User: I have a target and a starting nanobody, each numbered sequentially along its chain.
Target sequence: MTTDEKVLTLMARPRWRDEPPTAGELADRLGLPTDTVSTALQQLAADGKVRRVGEAFNGAWTWAPGKEQ
Starting nanobody: QVQLQESGGGLVQPGGSLRLSCAASGRTSSDDVWSWFRQAPGKEREFVAVAGWGSGFTFYADSVQGRFTVSRDDAKNTVYLQMNSLKPEDTAVYYCAIDDGRSPPLDFSYWGQGTQVTVSS

Here is the predicted structure of the unmutated complex.
């Protein structure tokens, strides 16, 4: 799986529905550097697959899946 | 333990459609992630689609976006892959997999045996 596929697949887990994750939280779970996951999220957002939805307490952006068809 | 059984594969002409099914037996969870993968001869297994819990959380590989649709029937403990507008490059063994989140994330602990899809003129 590519990094983008890993990020999307992890975000599909229902536990994130009510608590959208930050890049750091996703990176921690995937065992990847936060910068790597942040870059993937920005590319996925450009492709319309994810979107920024808010900020965590520490000011980091939180992310959710983009709308499906 | 969970056992997965794919079905619905076969031979189809280009432009045709197939619907794959993946039925799980044993315990599953509403937090599980169900994914479809495929592997063509001589190639690495590649991601096709993912279905999380609820209808709002699905994702597709770019190569199948707009042609394939994944859906879930929780009452039947079954996931479907509707494949439309099939092309010869879609020829592969299609696998269903479940990631239960208890292993390292995305380790996909459970796999089916695969079902062959052949798209040929």
């Amino acid at each position: 799986m590519t990094t983008d596929e890993k990020v999307l697949t992890l975000m599909a887990r229902p536990r994130w529905r009510d608590e959208p994750p930050t890049a750091g939280e996703l990176a921690d779970r995937l065992g990847l550097p936060t910068d790597t996951v942040s870059t993937a999220l920005q590319q996925l957002a450009a492709d319309g697959k994810v979107r920024r939805v808010g900020e965590a307490f520490n000011g980091a952006w939180t992310w959710a899946p983009g709308k499906e068809q | 333990q969970v056992q997965l059984q794919e079905s619905g594969g076969g031979l189809v002409q280009p432009g045709g459609s197939l619907r794959l099914s993946c039925a799980a037996s044993g315990r599953t969870s509403s937090d599980d992630v169900w994914s479809w993968f495929r592997q063509a001869p001589g190639k690495e297994r590649e991601f096709v689609a993912v279905a999380g819990w609820g209808s709002g959380f699905t994702f597709y590989a770019d190569s199948v976006q707009g042609r394939f649709t994944v859906s879930r029937d929780d009452a039947k403990n079954t996931v479907y892959l509707q494949m439309n507008s099939l092309k010869p490059e879609d020829t592969a063994v299609y696998y269903c997999a479940i990631d239960d989140g208890r292993s390292p994330p995305l380790d996909f602990s459970y796999w089916g045996q695969g079902t062959q899809v052949t798209v040929s003129s």
What is the target, and where does the nanobody sit?

Model: The target is a winged helix-turn-helix transcriptional regulator from Micromonospora, a fold that typically binds DNA. The site is mostly helical: target residues E5 to P14, then R15, R17, R29 and L30, with K49, P65 and the tail around Q69 at the edges. It mixes greasy patches (L8, A12, L30) with many positive charges. On the binder, F59 lies on target L8, A12 and P65, L106 lies on K6, T9 and L30, and D31 and D99 form salt bridges with R13. All of this, structures and binding effects alike, comes from computation; nothing was measured.

User: Step 1 has two mutations, F57→Y and F59→Y. F57 touches the target's P65; F59 covers L8, A12 and P65. Say what they do to the interaction.

Model: Nothing notable is predicted; the interaction holds, and the best design so far stays as it was. Y57 keeps P65, while Y59 keeps L8 and shifts towards E5 and K49. Probably the aromatic rings matter more here than the added hydroxyls.

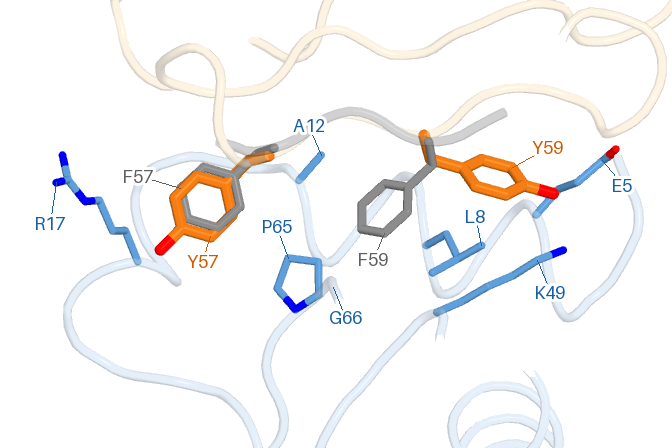
F59→Y and F57→Y beside target residues L8, A12, K49 and P65; old side chains are gray, new ones orange, target residues blue. Each close-up shows one of several predicted models, with close polar atoms joined by dashes; the text follows the consensus of the predictions, so the two can differ.

User: Step 2 combines G54→Q and F59→K. G54 only grazes target R17, and F59 is the same ring on L8, A12 and P65. Is binding tightened or loosened?

Model: Loosened, and by a lot, according to the prediction; the best design so far is kept. The model finds no reliable placement for this variant, so there are no new contacts to read. A charged lysine probably suits the greasy L8 and A12 surface poorly, though G54→Q may share the blame.

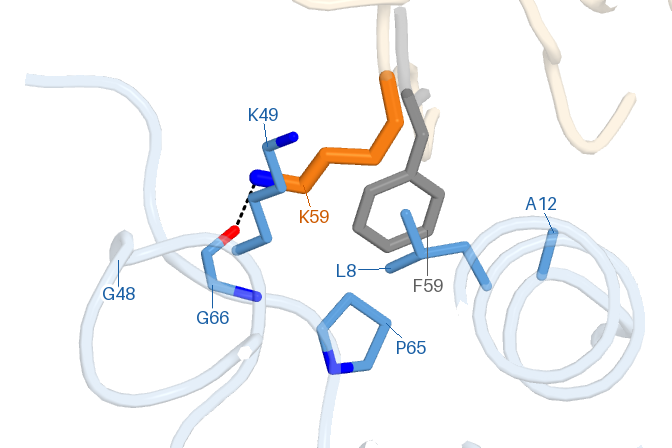
F59→K beside target residues L8, A12, K49 and P65.

User: Step 3 is G101→F with L106→Y. G101 sits lightly against target R13; L106 packs against K6, T9 and L30. Better binder, worse binder, or equivalent?

Model: Equivalent, as modelled, so the best design so far doesn't change. F101 now reaches L10, R13 and R29, and Y106 covers M1, K6 and L30, but D99 loses its salt bridge with R13. The new aromatic contacts may roughly pay for that lost charge pair.

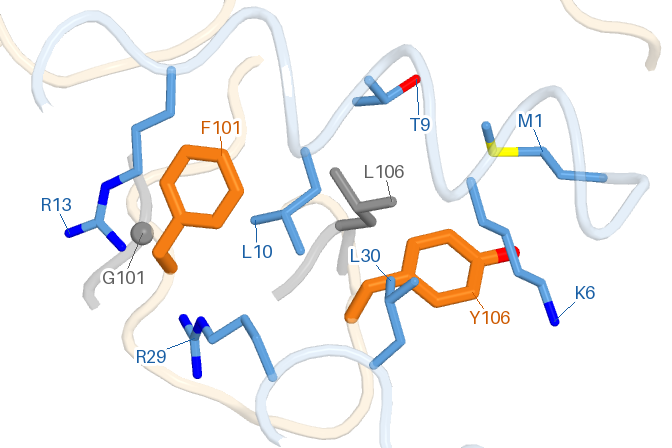
L106→Y and G101→F beside target residues K6, L10, R13, R29 and L30.

User: Step 4 brings V33→W and F57→V. V33 touches target R13, and F57 touches P65. Is this a worse binder than the best design so far?

Model: Yes, it is predicted to bind worse, and it is set aside. No trustworthy pose comes out, so the contacts can't explain the drop. A bulky tryptophan at 33 may crowd the interface, but the two mutations can't be separated.

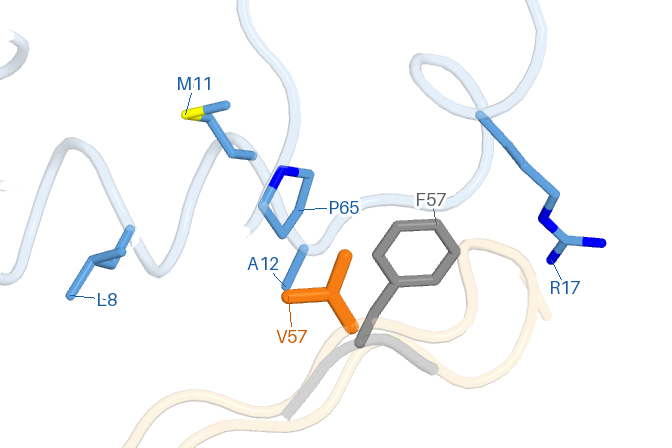
F57→V, with the variant laid onto the earlier design's pose, near target residues A12, R17 and P65.

User: Step 5 pairs V50→T with F57→Y. V50 packs against target T9 and A12; F57 again touches P65. What happens to the interaction?

Model: It is expected to hold, with no notable change, and the best design so far remains. T50 gives up A12 but hydrogen-bonds to T9, while Y57 keeps P65 and adds R17. The polar contact plausibly makes up for the lost greasy one.

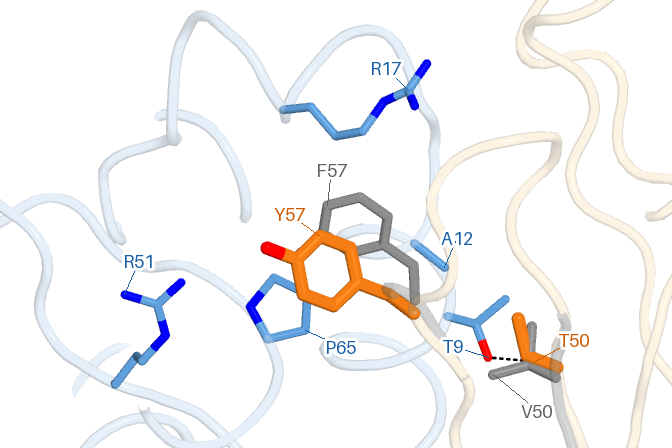
F57→Y and V50→T beside target residues T9, A12, R17 and P65.

User: In step 6 the mutations are G56→H and F108→M. G56 comes close to target E68, and F108 packs against T9. Tightened or loosened?

Model: Seemingly neither, by prediction; the best design so far stands. H56 finds no lasting partner and M108 only brushes T9. D31 also loses its salt bridge with R13, yet W53 picks up R17 and the backbone of S103 bonds to R13. Those shifts may cancel out.

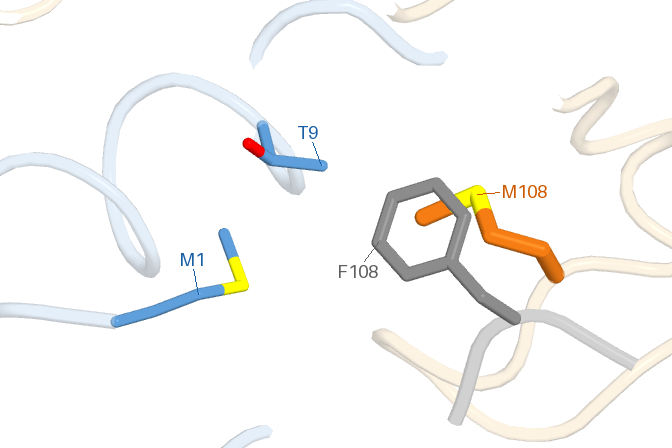
F108→M beside target residues M1 and T9.

User: Step 7 makes S55→D and F59→Y. S55 sits near target E68, and F59 covers L8, A12 and P65. How do you evaluate it?

Model: Computed to be equivalent, so nothing is carried forward. D55 hydrogen-bonds to R17 through its backbone, and Y59 keeps only L8 of its old contacts. As in step 1, tyrosine at 59 seems tolerable, probably because it is still aromatic.

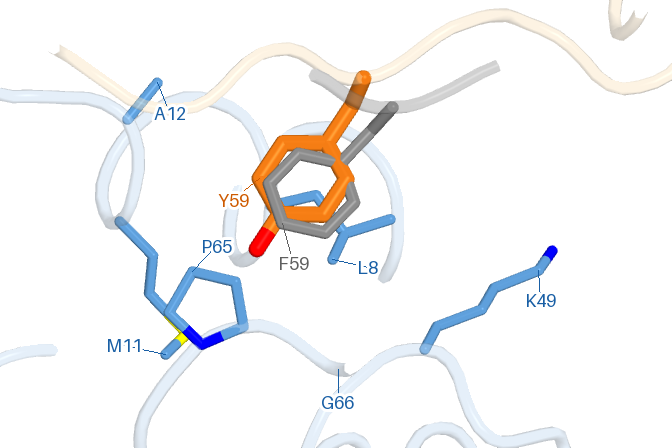
F59→Y beside target residues L8, M11, A12, K49 and P65.

User: Step 8 is D99→L plus L106→F. D99 has a salt bridge and a backbone hydrogen bond to target R13; L106 packs against K6, T9 and L30. Does it bind worse than the best design so far?

Model: No, it is predicted to bind about as well, and the best design so far is unchanged. L99 barely meets T9 and L10, so the charge pair is gone. F106 keeps all its partners, adds M1, and pairs backbone to backbone with R29. The larger ring may offset the missing acid.

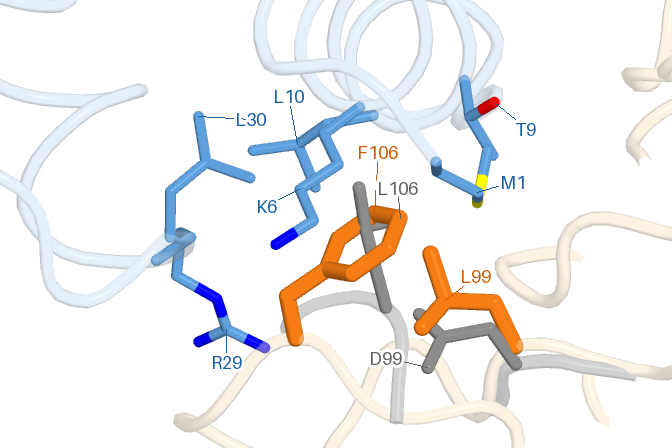
L106→F and D99→L, with the old binder laid onto the new pose, near target residues K6, T9, L10, R29 and L30.

User: Step 9 trims two side chains, S55→G and F57→A. S55 is near target E68, and F57 touches P65. What does that do?

Model: It tightens the predicted interaction, and this becomes the best design so far. A57 still touches P65, G55 sits near R17, and F59 now also reaches M11. Smaller neighbours may let F59 settle more fully, though neither mutation can claim the gain alone.

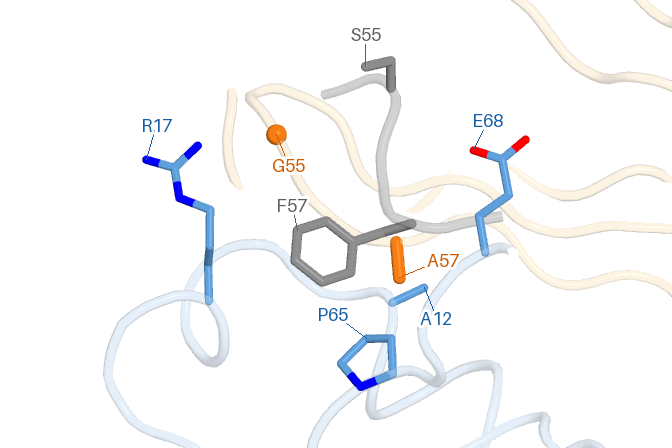
F57→A and S55→G beside target residues A12, R17, P65 and E68.

User: Step 10 tries S30→Y and F59→P. S30 lies near target P14; F59 now covers L8, M11, A12 and P65. Tightened or loosened?

Model: Loosened, with a large predicted loss; the step 9 design remains the best so far. The model again offers no dependable pose. Proline has no aromatic ring and stiffens the backbone, which probably hurts at 59, but the share due to S30→Y is unknown.

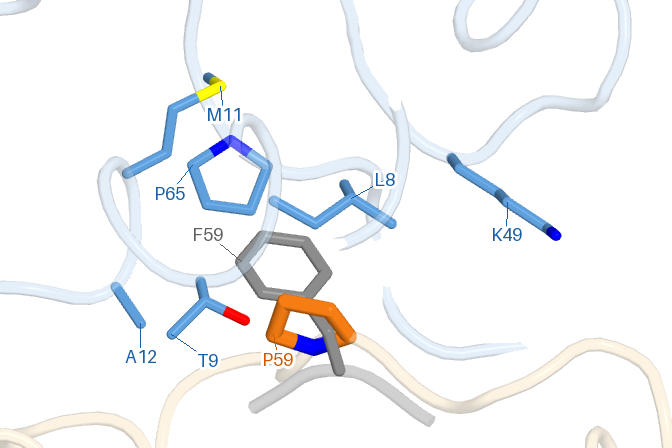
F59→P beside target residues L8, M11, A12, K49 and P65.

User: Step 11 has D99→E and P105→T. D99 holds target R13 by a salt bridge and a backbone hydrogen bond, and P105 packs against L30. Better, worse, or equivalent?

Model: A much better binder, by prediction, and the new best design so far. E99 keeps the salt bridge and also packs against T9. The backbones of D100, G101, S103 and T105 all hydrogen-bond to R13, while D31 loses its hold on R13 and R15. Glutamate's extra length may help it serve both R13 and T9, but the two mutations share the credit.

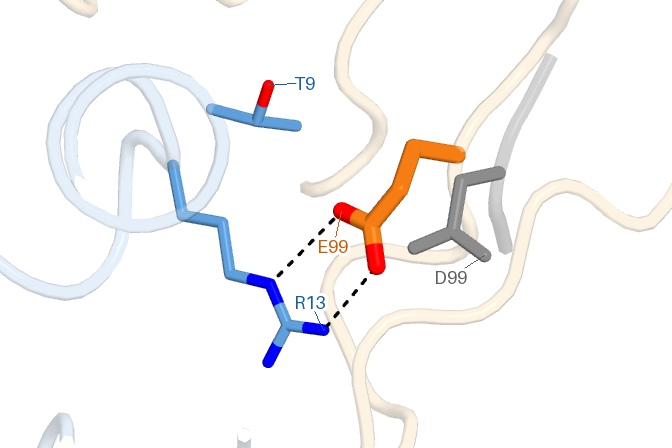
D99→E beside target residues T9 and R13.

User: Step 12 is G54→L with F59→I. G54's backbone hydrogen-bonds to target R17, and F59 covers L8, M11, A12 and P65. Is it a worse binder than the best design so far?

Model: Yes, much worse in the model, so it is dropped. I59 keeps only L8, L54 loses the hydrogen bond to R17, and E99 comes off T9. Isoleucine is smaller than phenylalanine and lacks its flat ring, which likely leaves the patch poorly covered.

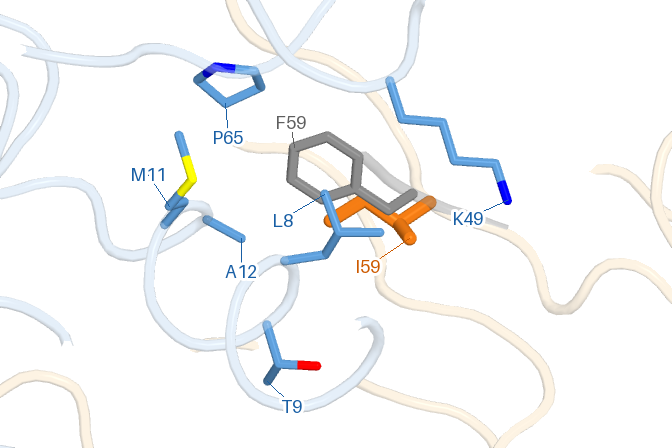
F59→I beside target residues L8, M11, A12, K49 and P65.

User: Step 13 changes D100→K and P104→L. D100's backbone bonds to target R13; P104 sits near R29. What is the effect?

Model: The interaction is predicted to loosen greatly, and the best design so far is kept. L104 does pack against R29, but K100 loses its hydrogen bond, and L106 loses its backbone pairing with R29. A positive lysine is likely unwelcome beside arginines, though P104→L came along with it.

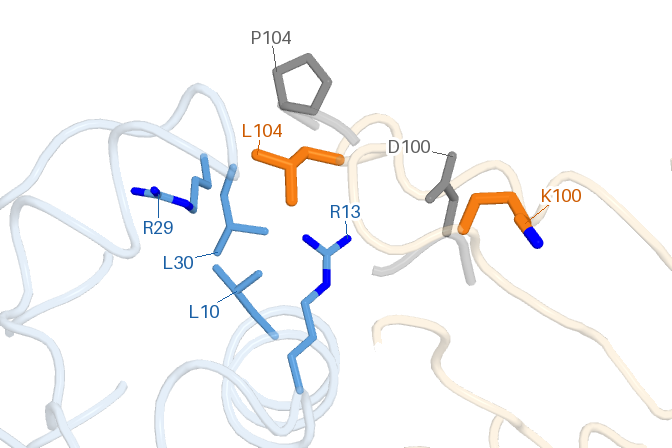
P104→L and D100→K, with the old binder laid onto the new pose, near target residues L10, R13, R29 and L30.

User: Step 14 pairs G54→T with F59→D. G54's backbone still bonds to target R17, and F59 still covers L8, M11, A12 and P65. Tightened or loosened?

Model: Loosened, and heavily, as computed; the design is not adopted. D59 gains a salt bridge with K49 and touches L8, but M11, A12 and P65 are lost, and T54 holds nothing steadily. One charge pair probably can't replace a broad greasy contact.

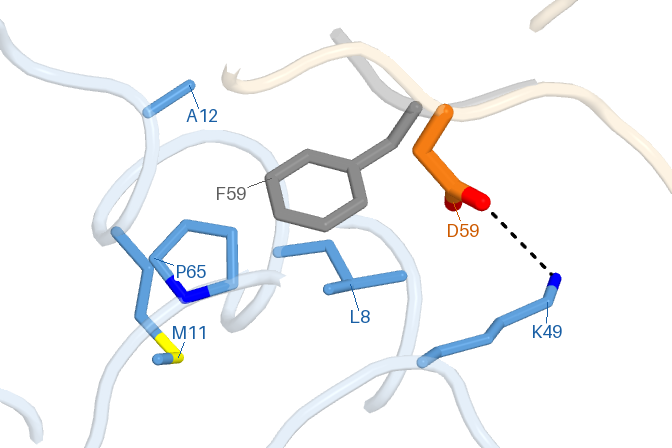
F59→D beside target residues L8, M11, A12, K49 and P65.

User: Step 15 is G55→L and F59→W. G55 barely reaches target R17; F59 has the same four partners as before. How do you rate it?

Model: A better binder, by prediction, and the new best design so far. W59 keeps all four partners and adds K49, including a hydrogen bond from its side chain to K49's backbone. L55 packs against Q69 and bonds to it through its own backbone. Tryptophan's larger aromatic surface probably helps, but the gain belongs to the pair.

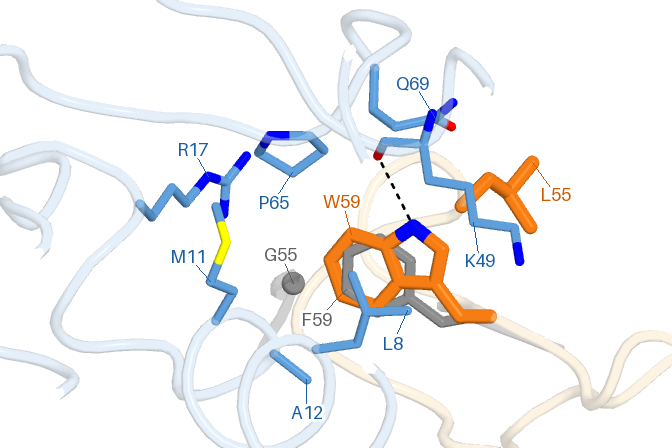
F59→W and G55→L beside target residues L8, A12, K49, P65 and Q69.

User: Step 16 goes L55→S and W59→F. L55 holds target Q69; W59 covers L8, M11, A12, K49 and P65. Is this worse than the best design so far?

Model: Yes, it is predicted to bind worse, and the step 15 design stays. S55 swaps Q69 for a hydrogen bond to R17, and F59 loses K49. Both new side chains are smaller, which probably means less contact surface.

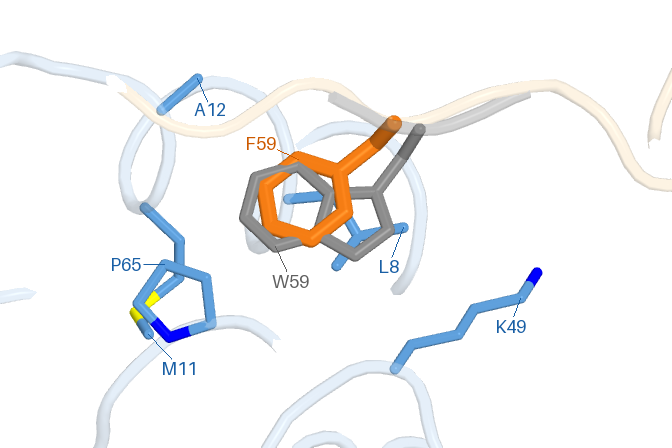
W59→F beside target residues L8, M11, A12, K49 and P65.

User: Step 17 has W59→L and G101→S. W59 has the contacts just listed, and G101's backbone bonds to target R13. What happens?

Model: The predicted interaction loosens a great deal, so the best design so far holds. L59 keeps only L8, S101 merely nears R13, and E99 leaves T9. Leucine is greasy but lacks the aromatic surface, a likely part of the loss.

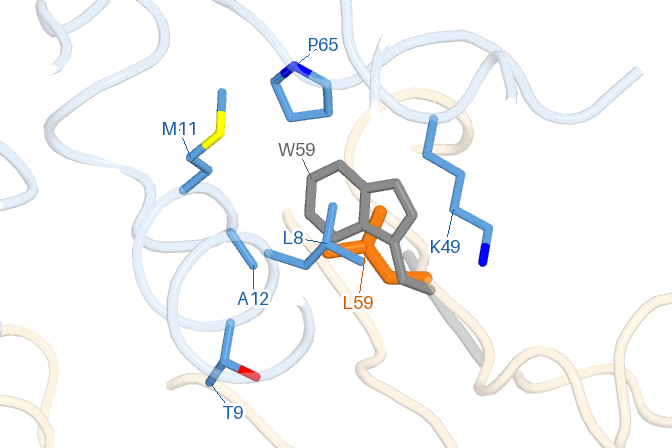
W59→L beside target residues L8, M11, A12, K49 and P65.

User: Step 18 is W59→I plus E99→Q. W59 is as before; E99 packs against target T9 and has a salt bridge with R13. Tightened or loosened?

Model: Loosened, by a wide predicted margin, and not carried forward. I59 loses M11 and A12. Q99 keeps T9 and a hydrogen bond to R13, but being neutral it can't form the salt bridge. Both losses may count.

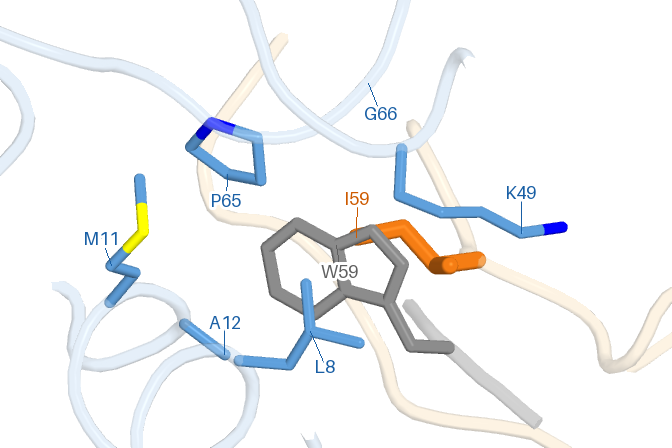
W59→I beside target residues L8, M11, A12, K49 and P65.

User: Step 19 combines W59→F and E99→D, starting from those same contacts at 59 and 99. Better, worse, or equivalent?

Model: A much worse binder, according to the model, so it is rejected. D99 keeps the salt bridge with R13 but loses T9, and F59 keeps only L8 and P65. Both side chains are smaller than the ones they replace, which may explain the thinner contact.

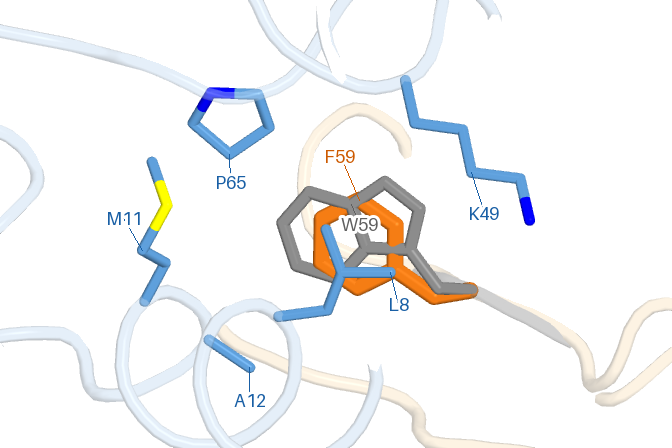
W59→F beside target residues L8, M11, A12, K49 and P65.

User: Which design ends up best overall?

Model: The one from step 15, predicted to bind far better than the start. It carries S55→L, F57→A, F59→W, D99→E and P105→T.
Best design: QVQLQESGGGLVQPGGSLRLSCAASGRTSSDDVWSWFRQAPGKEREFVAVAGWGLGATWYADSVQGRFTVSRDDAKNTVYLQMNSLKPEDTAVYYCAIEDGRSPTLDFSYWGQGTQVTVSS

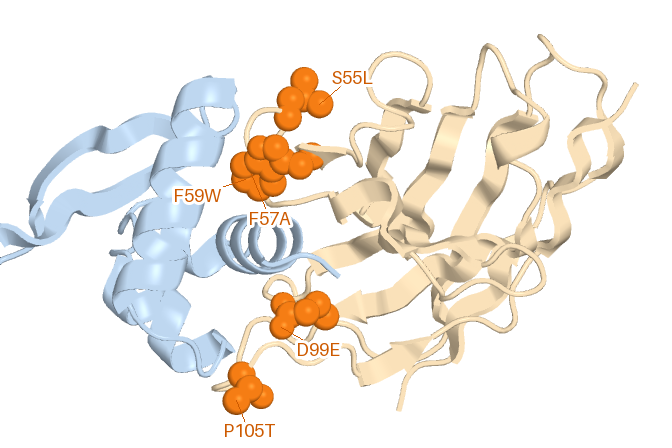
The whole complex, with the target in pale blue, the binder in pale orange, and the side chains that differ from the start as orange spheres.

User: So what does this target want from a binder?

Model: Above all, the predictions favor a large aromatic at 59, over target L8, M11, A12 and P65. Tryptophan is in the best design, and tyrosine matched phenylalanine early on. Lysine, aspartate, proline, isoleucine and leucine all came with large predicted losses, though always alongside a second mutation.

At 99, they favor glutamate, which can pair with R13 and touch T9. Its swaps to glutamine and aspartate coincided with changes at 59, and leucine was neutral in the starting design, so this need is less certain. Nearby, the 100 to 105 loop holds R13 through its backbone, and a lysine at 100 looks risky beside the arginines.

Position 106 wants a greasy or aromatic side chain over K6 and L30; leucine, tyrosine and phenylalanine all seem to serve. At 55, leucine appears useful against Q69, and at 57 a small alanine fits the best design, though tyrosine was neutral. Glycine at 54 is best left alone for now: every replacement fell sharply, but always together with a change at 59, so its own role remains open.